Designing a minibinder against a Bacteroides polymer-forming cytoskeletal protein

A tyrosine stands on one strand of this target, offering a ring to pack against and a hydroxyl to hydrogen bond with. The target is a polymer-forming cytoskeletal protein from Bacteroides, and its partner is a helical minibinder of 76 residues. All structures here are predictions, and every effect on binding is computed from them rather than measured.

Target sequence: MFNSKKGIDDKVSNKLTTLSSQSLIKGDCSIDGDMRIDGTIEGNIQCTGKVVIGPEGRINGNISCTHACLHGTIIGDAYVKEELTLKANCVMQGNIYTTKLEIESQAKFNGSCSTNDMNHEVKLLGTIAE

Starting binder: SGRLAELVAELMDIEFKYNLPIMIVVDDPEKARKMLKEILEEMKKRGASEEDIKEFKRLARRALRLVKEIKKLKAQ

Computed backbone of the complex, before any changes:
Amino acid sequence: MFNSKKGIDDKVSNKLTTLSSQSLIKGDCSIDGDMRIDGTIEGNIQCTGKVVIGPEGRINGNISCTHACLHGTIIGDAYVKEELTLKANCVMQGNIYTTKLEIESQAKFNGSCSTNDMNHEVKLLGTIAE
Amino acid sequence: SGRLAELVAELMDIEFKYNLPIMIVVDDPEKARKMLKEILEEMKKRGASEEDIKEFKRLARRALRLVKEIKKLKAQ
């Protein structure tokens, strides 16, 4: 009977999984919480929270999460329920499915995008392919 | 279009409610069907009520339909 604390406890309970640089995982990952990836994953990733791909992070496969912030490289599709941010100098090759997409200057994106953010269009300073 | 994003969001809502990683298998409806069947069998073994089982079956049918539609639309 303590469901009112679920969101707060989840954020302060350190549900963060980190893959350090130079690390490699071959296979699928399912995480209940957030994930920071500075290494390489060859496979699909599902997180219930936020995914951050660091500048050295590389994903060859799909990601699924609630929020994502990409500084590194993803080759695959991104299913991001709320908001995906493509940070400067990231490389995204694949299709994006999200409510809101933000693309920073110098991000490189090649693929298609499906979004339902009626109040904001994609800020395109990089390459977008239809 | 935003249709795929809406379908994905609905599927992820179901995923969150049952704490199941169906998006890992979103590209493979047969694996999704197997995953949902295994969860149903686990619910029965743990003594879930008939009402919970009925609701899960309804949501599982919807989830599988979403997986199939997402795959179809991605192929376009």

That tyrosine is the target's Tyr79. At the start, binder Val8, Met23 and Val26 rest against it, while binder Asp27 and Lys74 hydrogen bond to it. From the binder's first helix, Leu4 meets target Tyr97, Met12 meets target Cys65 and Lys81, Asp13 forms a salt bridge with that lysine, and Glu15 reaches target Gln46. Each step mutates the incumbent, the best binder so far, and its mutations are kept only if the variant ranks higher.

1. Q: What does E15H, in the first helix, do? A: The variant ranks lower than the incumbent. Binder Glu15 lies against target Gln46 and hydrogen bonds to it, whereas with histidine the binder cannot be placed reliably. A shorter, stiffer ring may be unable to reproduce the way glutamate meets the glutamine.

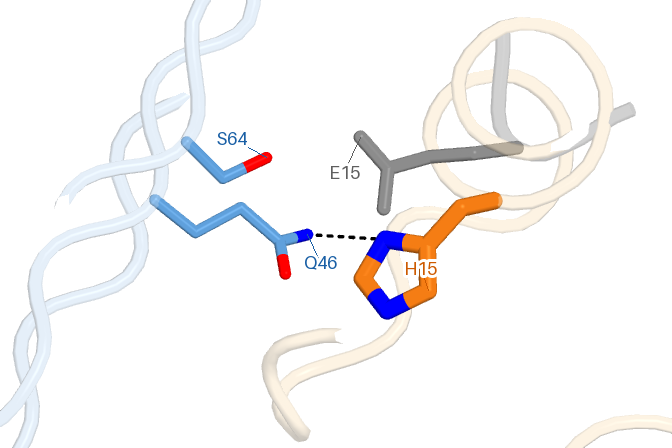
E15H beside target Gln46 and Ser64, with the old side chain in gray, the new one in orange and target residues in blue. Only one of the repeated predictions is pictured each time, with dashes for its possible hydrogen bonds; the description keeps to bonds found in a majority of the models.

2. Q: How does A9N/E15D, both in the first helix, compare? A: It ranks about level, and the incumbent stays. Binder Asn9 hydrogen bonds to target Lys81, which alanine only grazes, but the shortened Asp15 nearly loses target Gln46. Elsewhere, binder Met12 and Phe16 gain packing, and Ala5 loses its backbone hydrogen bond to target Ser114. Gains and losses may cancel.

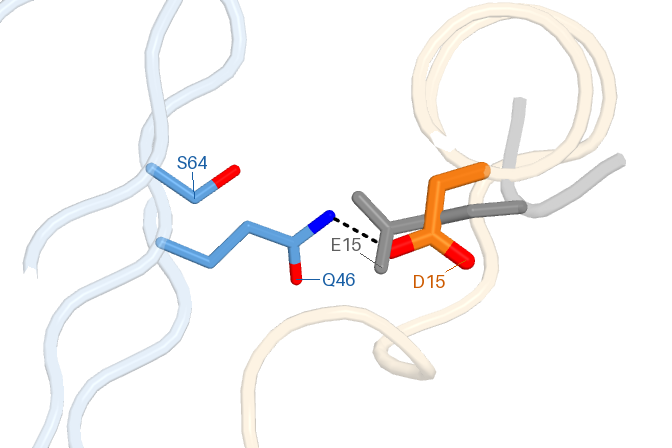
E15D with target Gln46 and Ser64.

3. Q: What follows from L20I/I24G, in the loop after that helix? A: The modelled interface improves greatly, making this the incumbent. Binder Ile20 comes within light reach of target Ser30 and Gln46, while Gly24 gives up isoleucine's packing against target Asp28 and Gln46. The binder shifts, settling Met12 on target Ser64 and Phe16 on target Gln46 and Cys65, although hydrogen bonds to target Ser114 and Gln46 are lost. Removing bulk at position 24 may permit this seating, but neither mutation is tested alone.

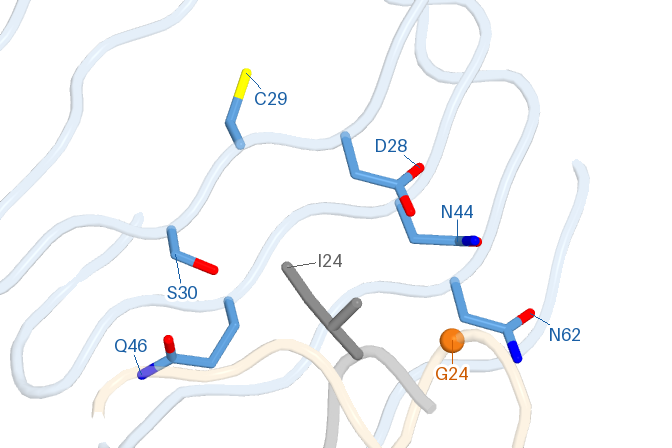
I24G among target Asp28, Ser30, Asn44, Gln46 and Asn62.

4. Q: Where does E15Q/F16I, at neighbouring helix positions, rank? A: Far lower. In the incumbent, Glu15 now hydrogen bonds to target Ser64, and Phe16 covers target Gln46, Cys47, Thr48, Cys65 and Lys81. The variant yields no dependable complex, and the loss of the charge cannot be separated from the loss of the ring.

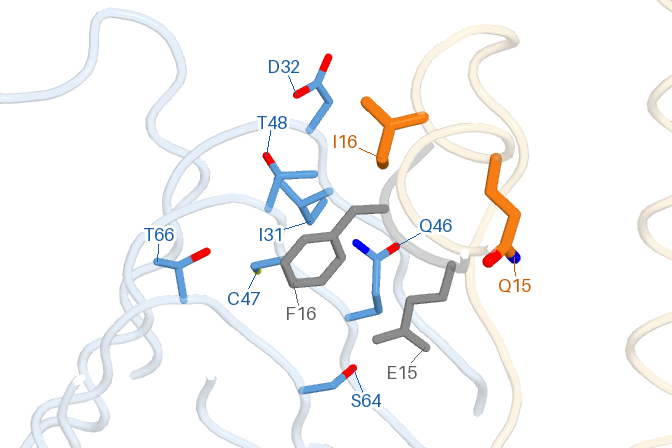
E15Q/F16I laid onto the earlier design's pose, near target Gln46, Cys47, Thr48 and Ser64.

5. Q: What happens when E15K reverses the charge at position 15? A: The result is a far poorer predicted binder. Glutamate's contacts with target Gln46 and Ser64 give way to an uncertain placement. Lysine's charged amine cannot accept a hydrogen bond from serine as a carboxylate can, which may contribute.

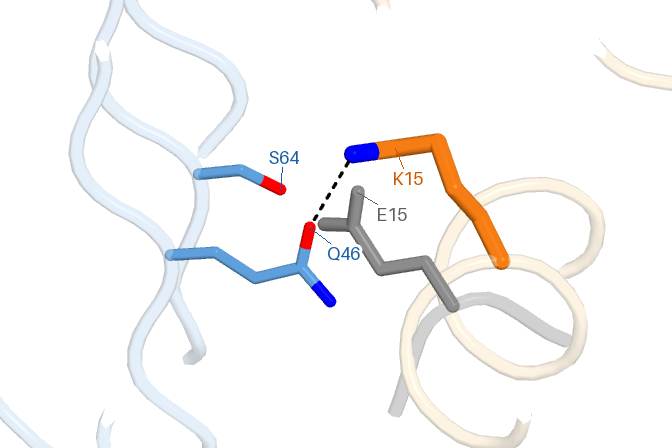
E15K next to target Gln46 and Ser64.

6. Q: How does F16I/M23L, spanning helix and loop, fare? A: It is far inferior by the score. The incumbent's Met23 lies across target Ser64 and Tyr79 and makes a backbone hydrogen bond to target Asn62. Both replacements remain hydrophobic, yet no clear binding arrangement emerges. Shape probably matters, though the share due to M23L is unknown.

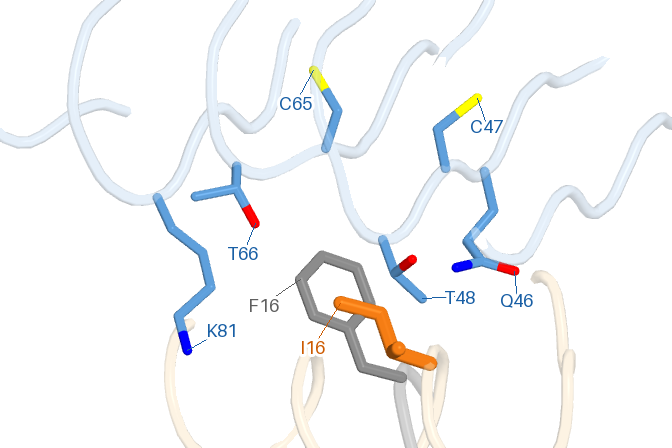
F16I overlaid on the earlier design's pose, with target Gln46, Cys47, Thr48, Cys65 and Lys81.

7. Q: What does A9N do by itself? A: It ranks higher and joins the incumbent. Binder Ala9 has no lasting contact in this pose, whereas Asn9 brushes target Lys81 and Asn116, and binder Ala5 gains packing against Asn116. A small amide plausibly suits this polar edge, although such light contacts explain the gain only in part.

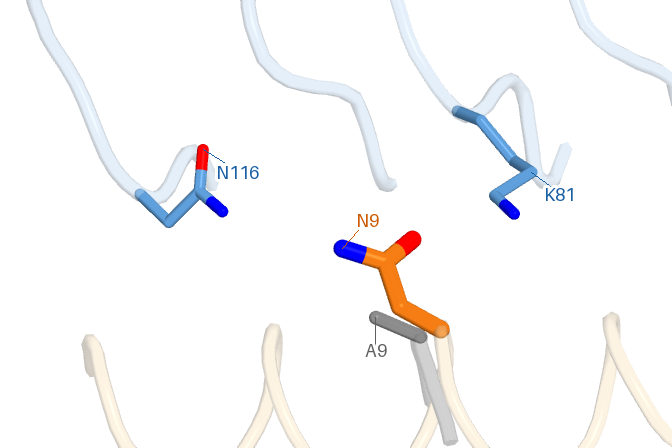
A9N with target Lys81 and Asn116.

8. Q: What is the effect of G2S, at the start of the first helix? A: The ranking is essentially unchanged, so glycine stays. Either residue merely skims target Asn116, and the added hydroxyl appears to find no steady partner.

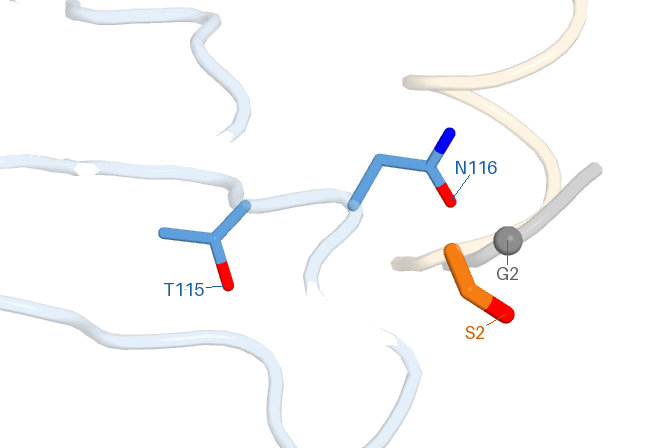
G2S near target Thr115 and Asn116.

9. Q: How does the design respond to M12F, in the middle of that helix? A: The modelled interface deteriorates sharply. Binder Met12 nestles among target Ser64, Cys65, Tyr79 and Lys81, and phenylalanine leaves the complex unresolved. Methionine can bend to follow an uneven surface, where a wide, rigid ring probably cannot fit.

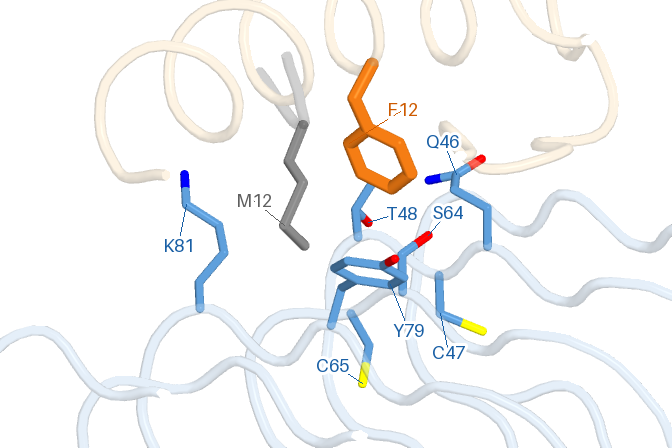
M12F laid onto the earlier design's pose, among target Ser64, Cys65, Tyr79 and Lys81.

10. Q: What about F16L, one helical turn further on? A: This variant ranks far lower. The binder's ring spreads over the patch around target Cys47 and Cys65, and with leucine no trustworthy pose is found. Because this mutation stands alone, it suggests that hydrophobicity is not enough and that phenylalanine's broad, flat face matters.

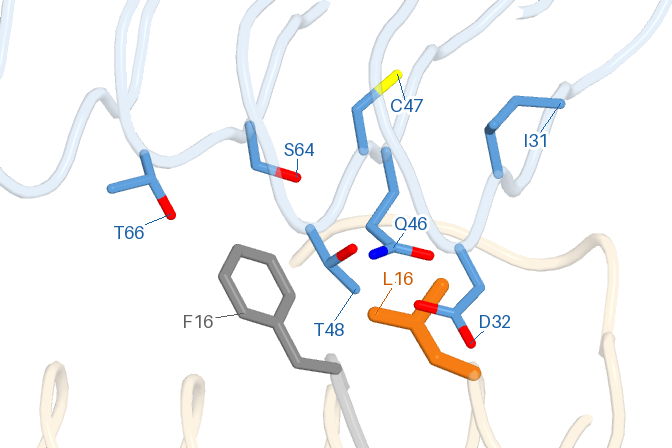
F16L set on the earlier design's pose, beside target Gln46, Cys47, Thr48 and Thr66.

11. Q: What comes of L4A/N9F, which redistributes bulk along the first helix? A: A far poorer predicted binder, with no settled position on the target. Alanine is likely too short to replace binder Leu4 against target Tyr97, and phenylalanine puts a nonpolar ring where Asn9 borders target Lys81 and Asn116. Either mutation, or both, could be responsible.

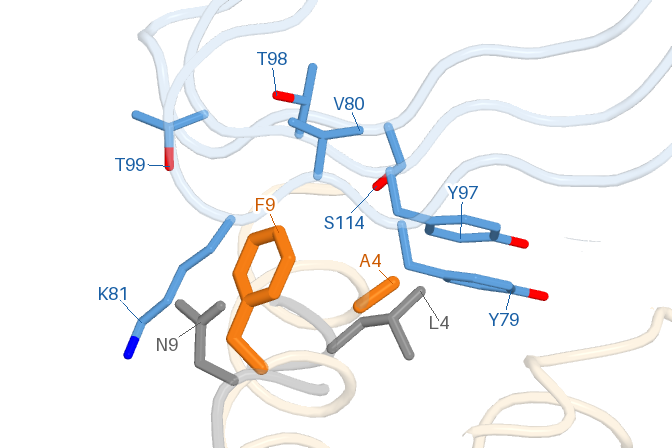
L4A/N9F with target Tyr79, Lys81, Tyr97 and Ser114.

12. Q: How does D13L/K74L, in the first and third helices, rank? A: Far below the incumbent. Binder Asp13 pairs with the charge of target Lys81, while binder Lys74 hydrogen bonds to target Tyr79 and leans on target Tyr97. Leucine can make neither polar interaction, which may be why the variant's placement is unreliable, but the two effects are not separated.

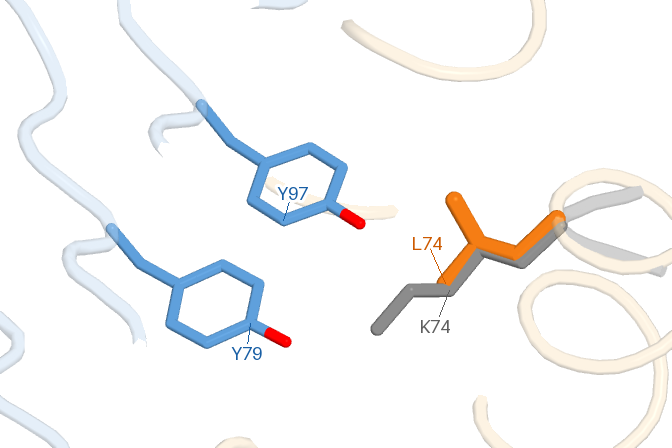
K74L superimposed on the earlier design's pose, with target Tyr79 and Tyr97.

13. Q: What does L4Y/I20A, in helix and loop, bring? A: It is inferior by the score. Binder Tyr4 keeps target Tyr97 and adds target Ser114, and Ala20 retains the backbone hydrogen bond that Ile20 now makes to target Gln46. Binder Ala5 and Val8 gain packing, but Met12, Phe16 and Lys74 lose target Cys65, Cys47 and Tyr97, respectively. Contact near the start of the helix seems a poor trade for these.

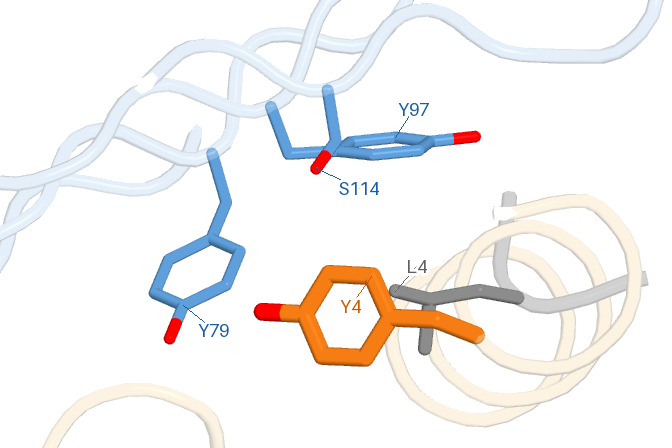
L4Y beside target Tyr79, Tyr97 and Ser114.

14. Q: What happens when G24Q gives this loop position a side chain? A: The modelled interface deteriorates greatly. Glycine hardly meets target Asn44 and Asn62, whereas glutamine presses on target Asp28 and Asn44. Binder Phe16 loses target Gln46 and Cys47, binder Asn19 loses its packing on target Ser30, and binder Ala5 regains its bond to target Ser114. This echoes the start, with Ile24, suggesting that bulk here keeps Phe16 from seating fully.

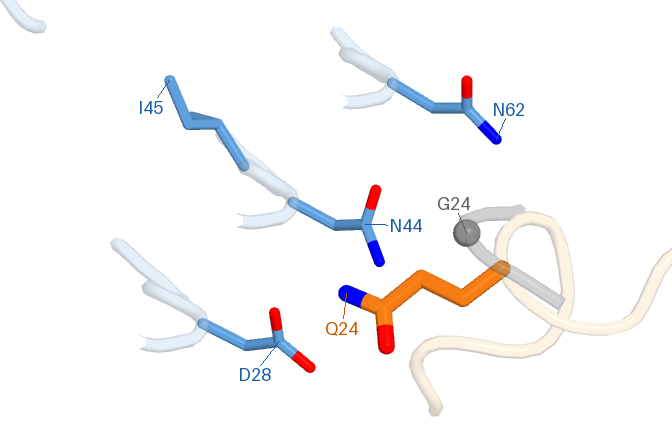
G24Q among target Asp28, Asn44, Ile45 and Asn62.

15. Q: How does I20M/K74V, in the loop and third helix, turn out? A: It ranks far lower, and its contacts cannot be read with confidence. Methionine could in principle keep the backbone bond to target Gln46, but valine cannot supply lysine's hydrogen bond to target Tyr79. With step 12, this points toward a role for binder Lys74 without isolating it.

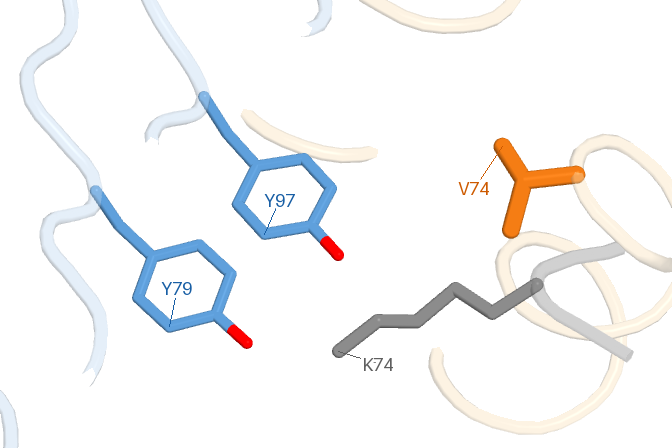
K74V laid onto the earlier design's pose, near target Tyr79 and Tyr97.

16. Q: What results from F16L/N19G, in helix and loop? A: The variant is far inferior by the score. Binder Asn19 rests on target Ser30 and hydrogen bonds to the backbone of target Ser30 and Ile31, while the variant has no well-defined pose. Since F16L alone causes a large drop, this step says little about glycine at position 19.

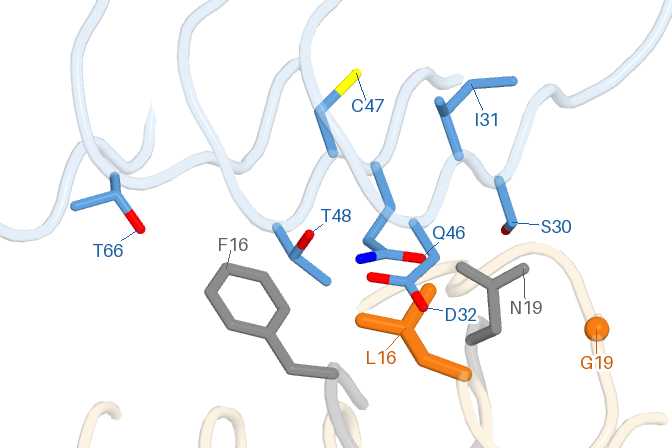
F16L/N19G overlaid on the earlier design's pose, with target Ser30, Ile31, Gln46 and Cys47.

17. Q: What does F16Y, adding a hydroxyl to the ring, do? A: It makes a far poorer predicted binder. Tyr16 hydrogen bonds to target Thr66, including its backbone, but keeps only target Thr48 among phenylalanine's packing partners. Binder Ile20 also loses its bond to target Gln46. Satisfying the hydroxyl apparently draws the ring off its patch, and the new bonds do not compensate.

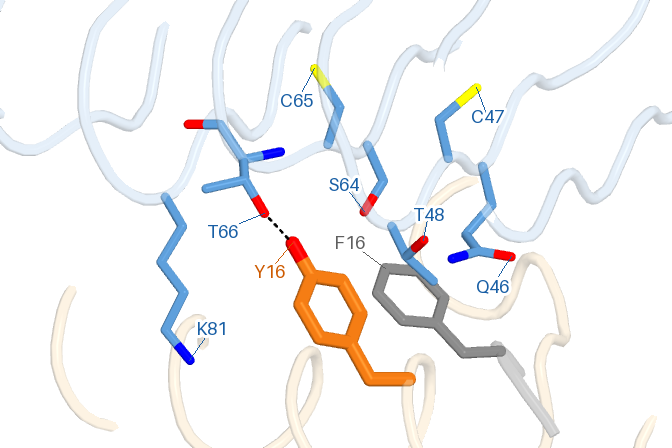
F16Y with target Gln46, Cys47, Thr48, Cys65 and Thr66.

18. Q: How does V8I/I39N, in the first and second helices, compare? A: It is superior by the score and becomes the incumbent. Binder Val8 scarcely reaches target Tyr79, while isoleucine, one carbon larger, lies against both target Tyr79 and Tyr97. Binder position 39 has no steady target contact with either residue, and Ile20 loses its backbone bond to target Gln46. The added packing is the likelier cause, though an indirect effect of I39N cannot be excluded.

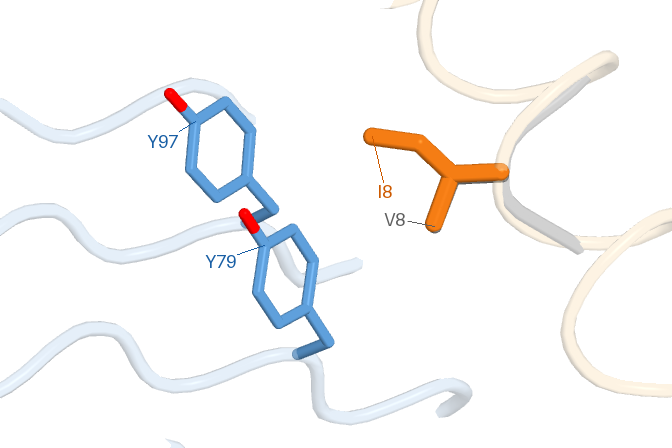
V8I beside target Tyr79 and Tyr97.

The best design overall carries V8I/A9N/L20I/I24G/I39N. It ranks far higher than the start, and its interface is predicted with confidence.

Final binder: SGRLAELINELMDIEFKYNIPIMGVVDDPEKARKMLKENLEEMKKRGASEEDIKEFKRLARRALRLVKEIKKLKAQ

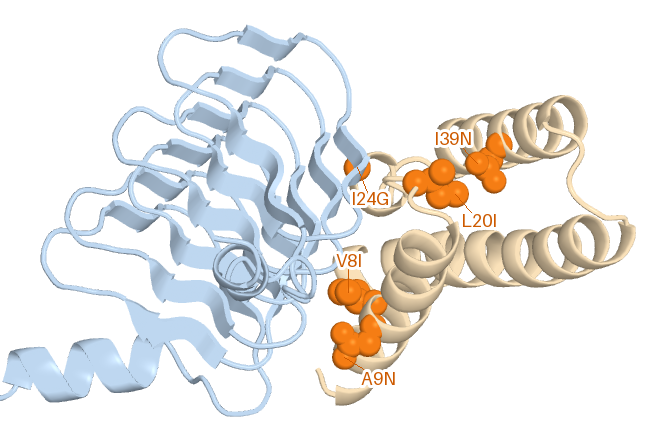
The whole final complex, with the target in pale blue, the binder in pale orange and side chains that differ from the start as orange spheres.

The predictions favor a binder helix that lays closely fitted hydrophobic side chains across the target's strands. That means phenylalanine at position 16 over target Cys47 and Cys65, flexible methionine at 12 beside it, and probably Leu4 and Ile8 at the tyrosine pair formed by target Tyr79 and Tyr97. Around this core they favor glutamate at 15 for target Gln46 and Ser64, and asparagine at 9 on the polar edge. Binder Asp13, facing target Lys81, and binder Lys74, facing the tyrosines, also seem worth keeping, though the evidence comes from paired mutations.

In the binder's loop, the favored design has Asn19 against target Ser30, Met23 and Val26 against target Tyr79, and glycine at 24. The predictions argue against bulk at 24, phenylalanine at 12, histidine or lysine at 15, and leucine or tyrosine at 16. They also caution against adding a hydrogen bond or peripheral contact at the expense of the packing of binder Met12 and Phe16.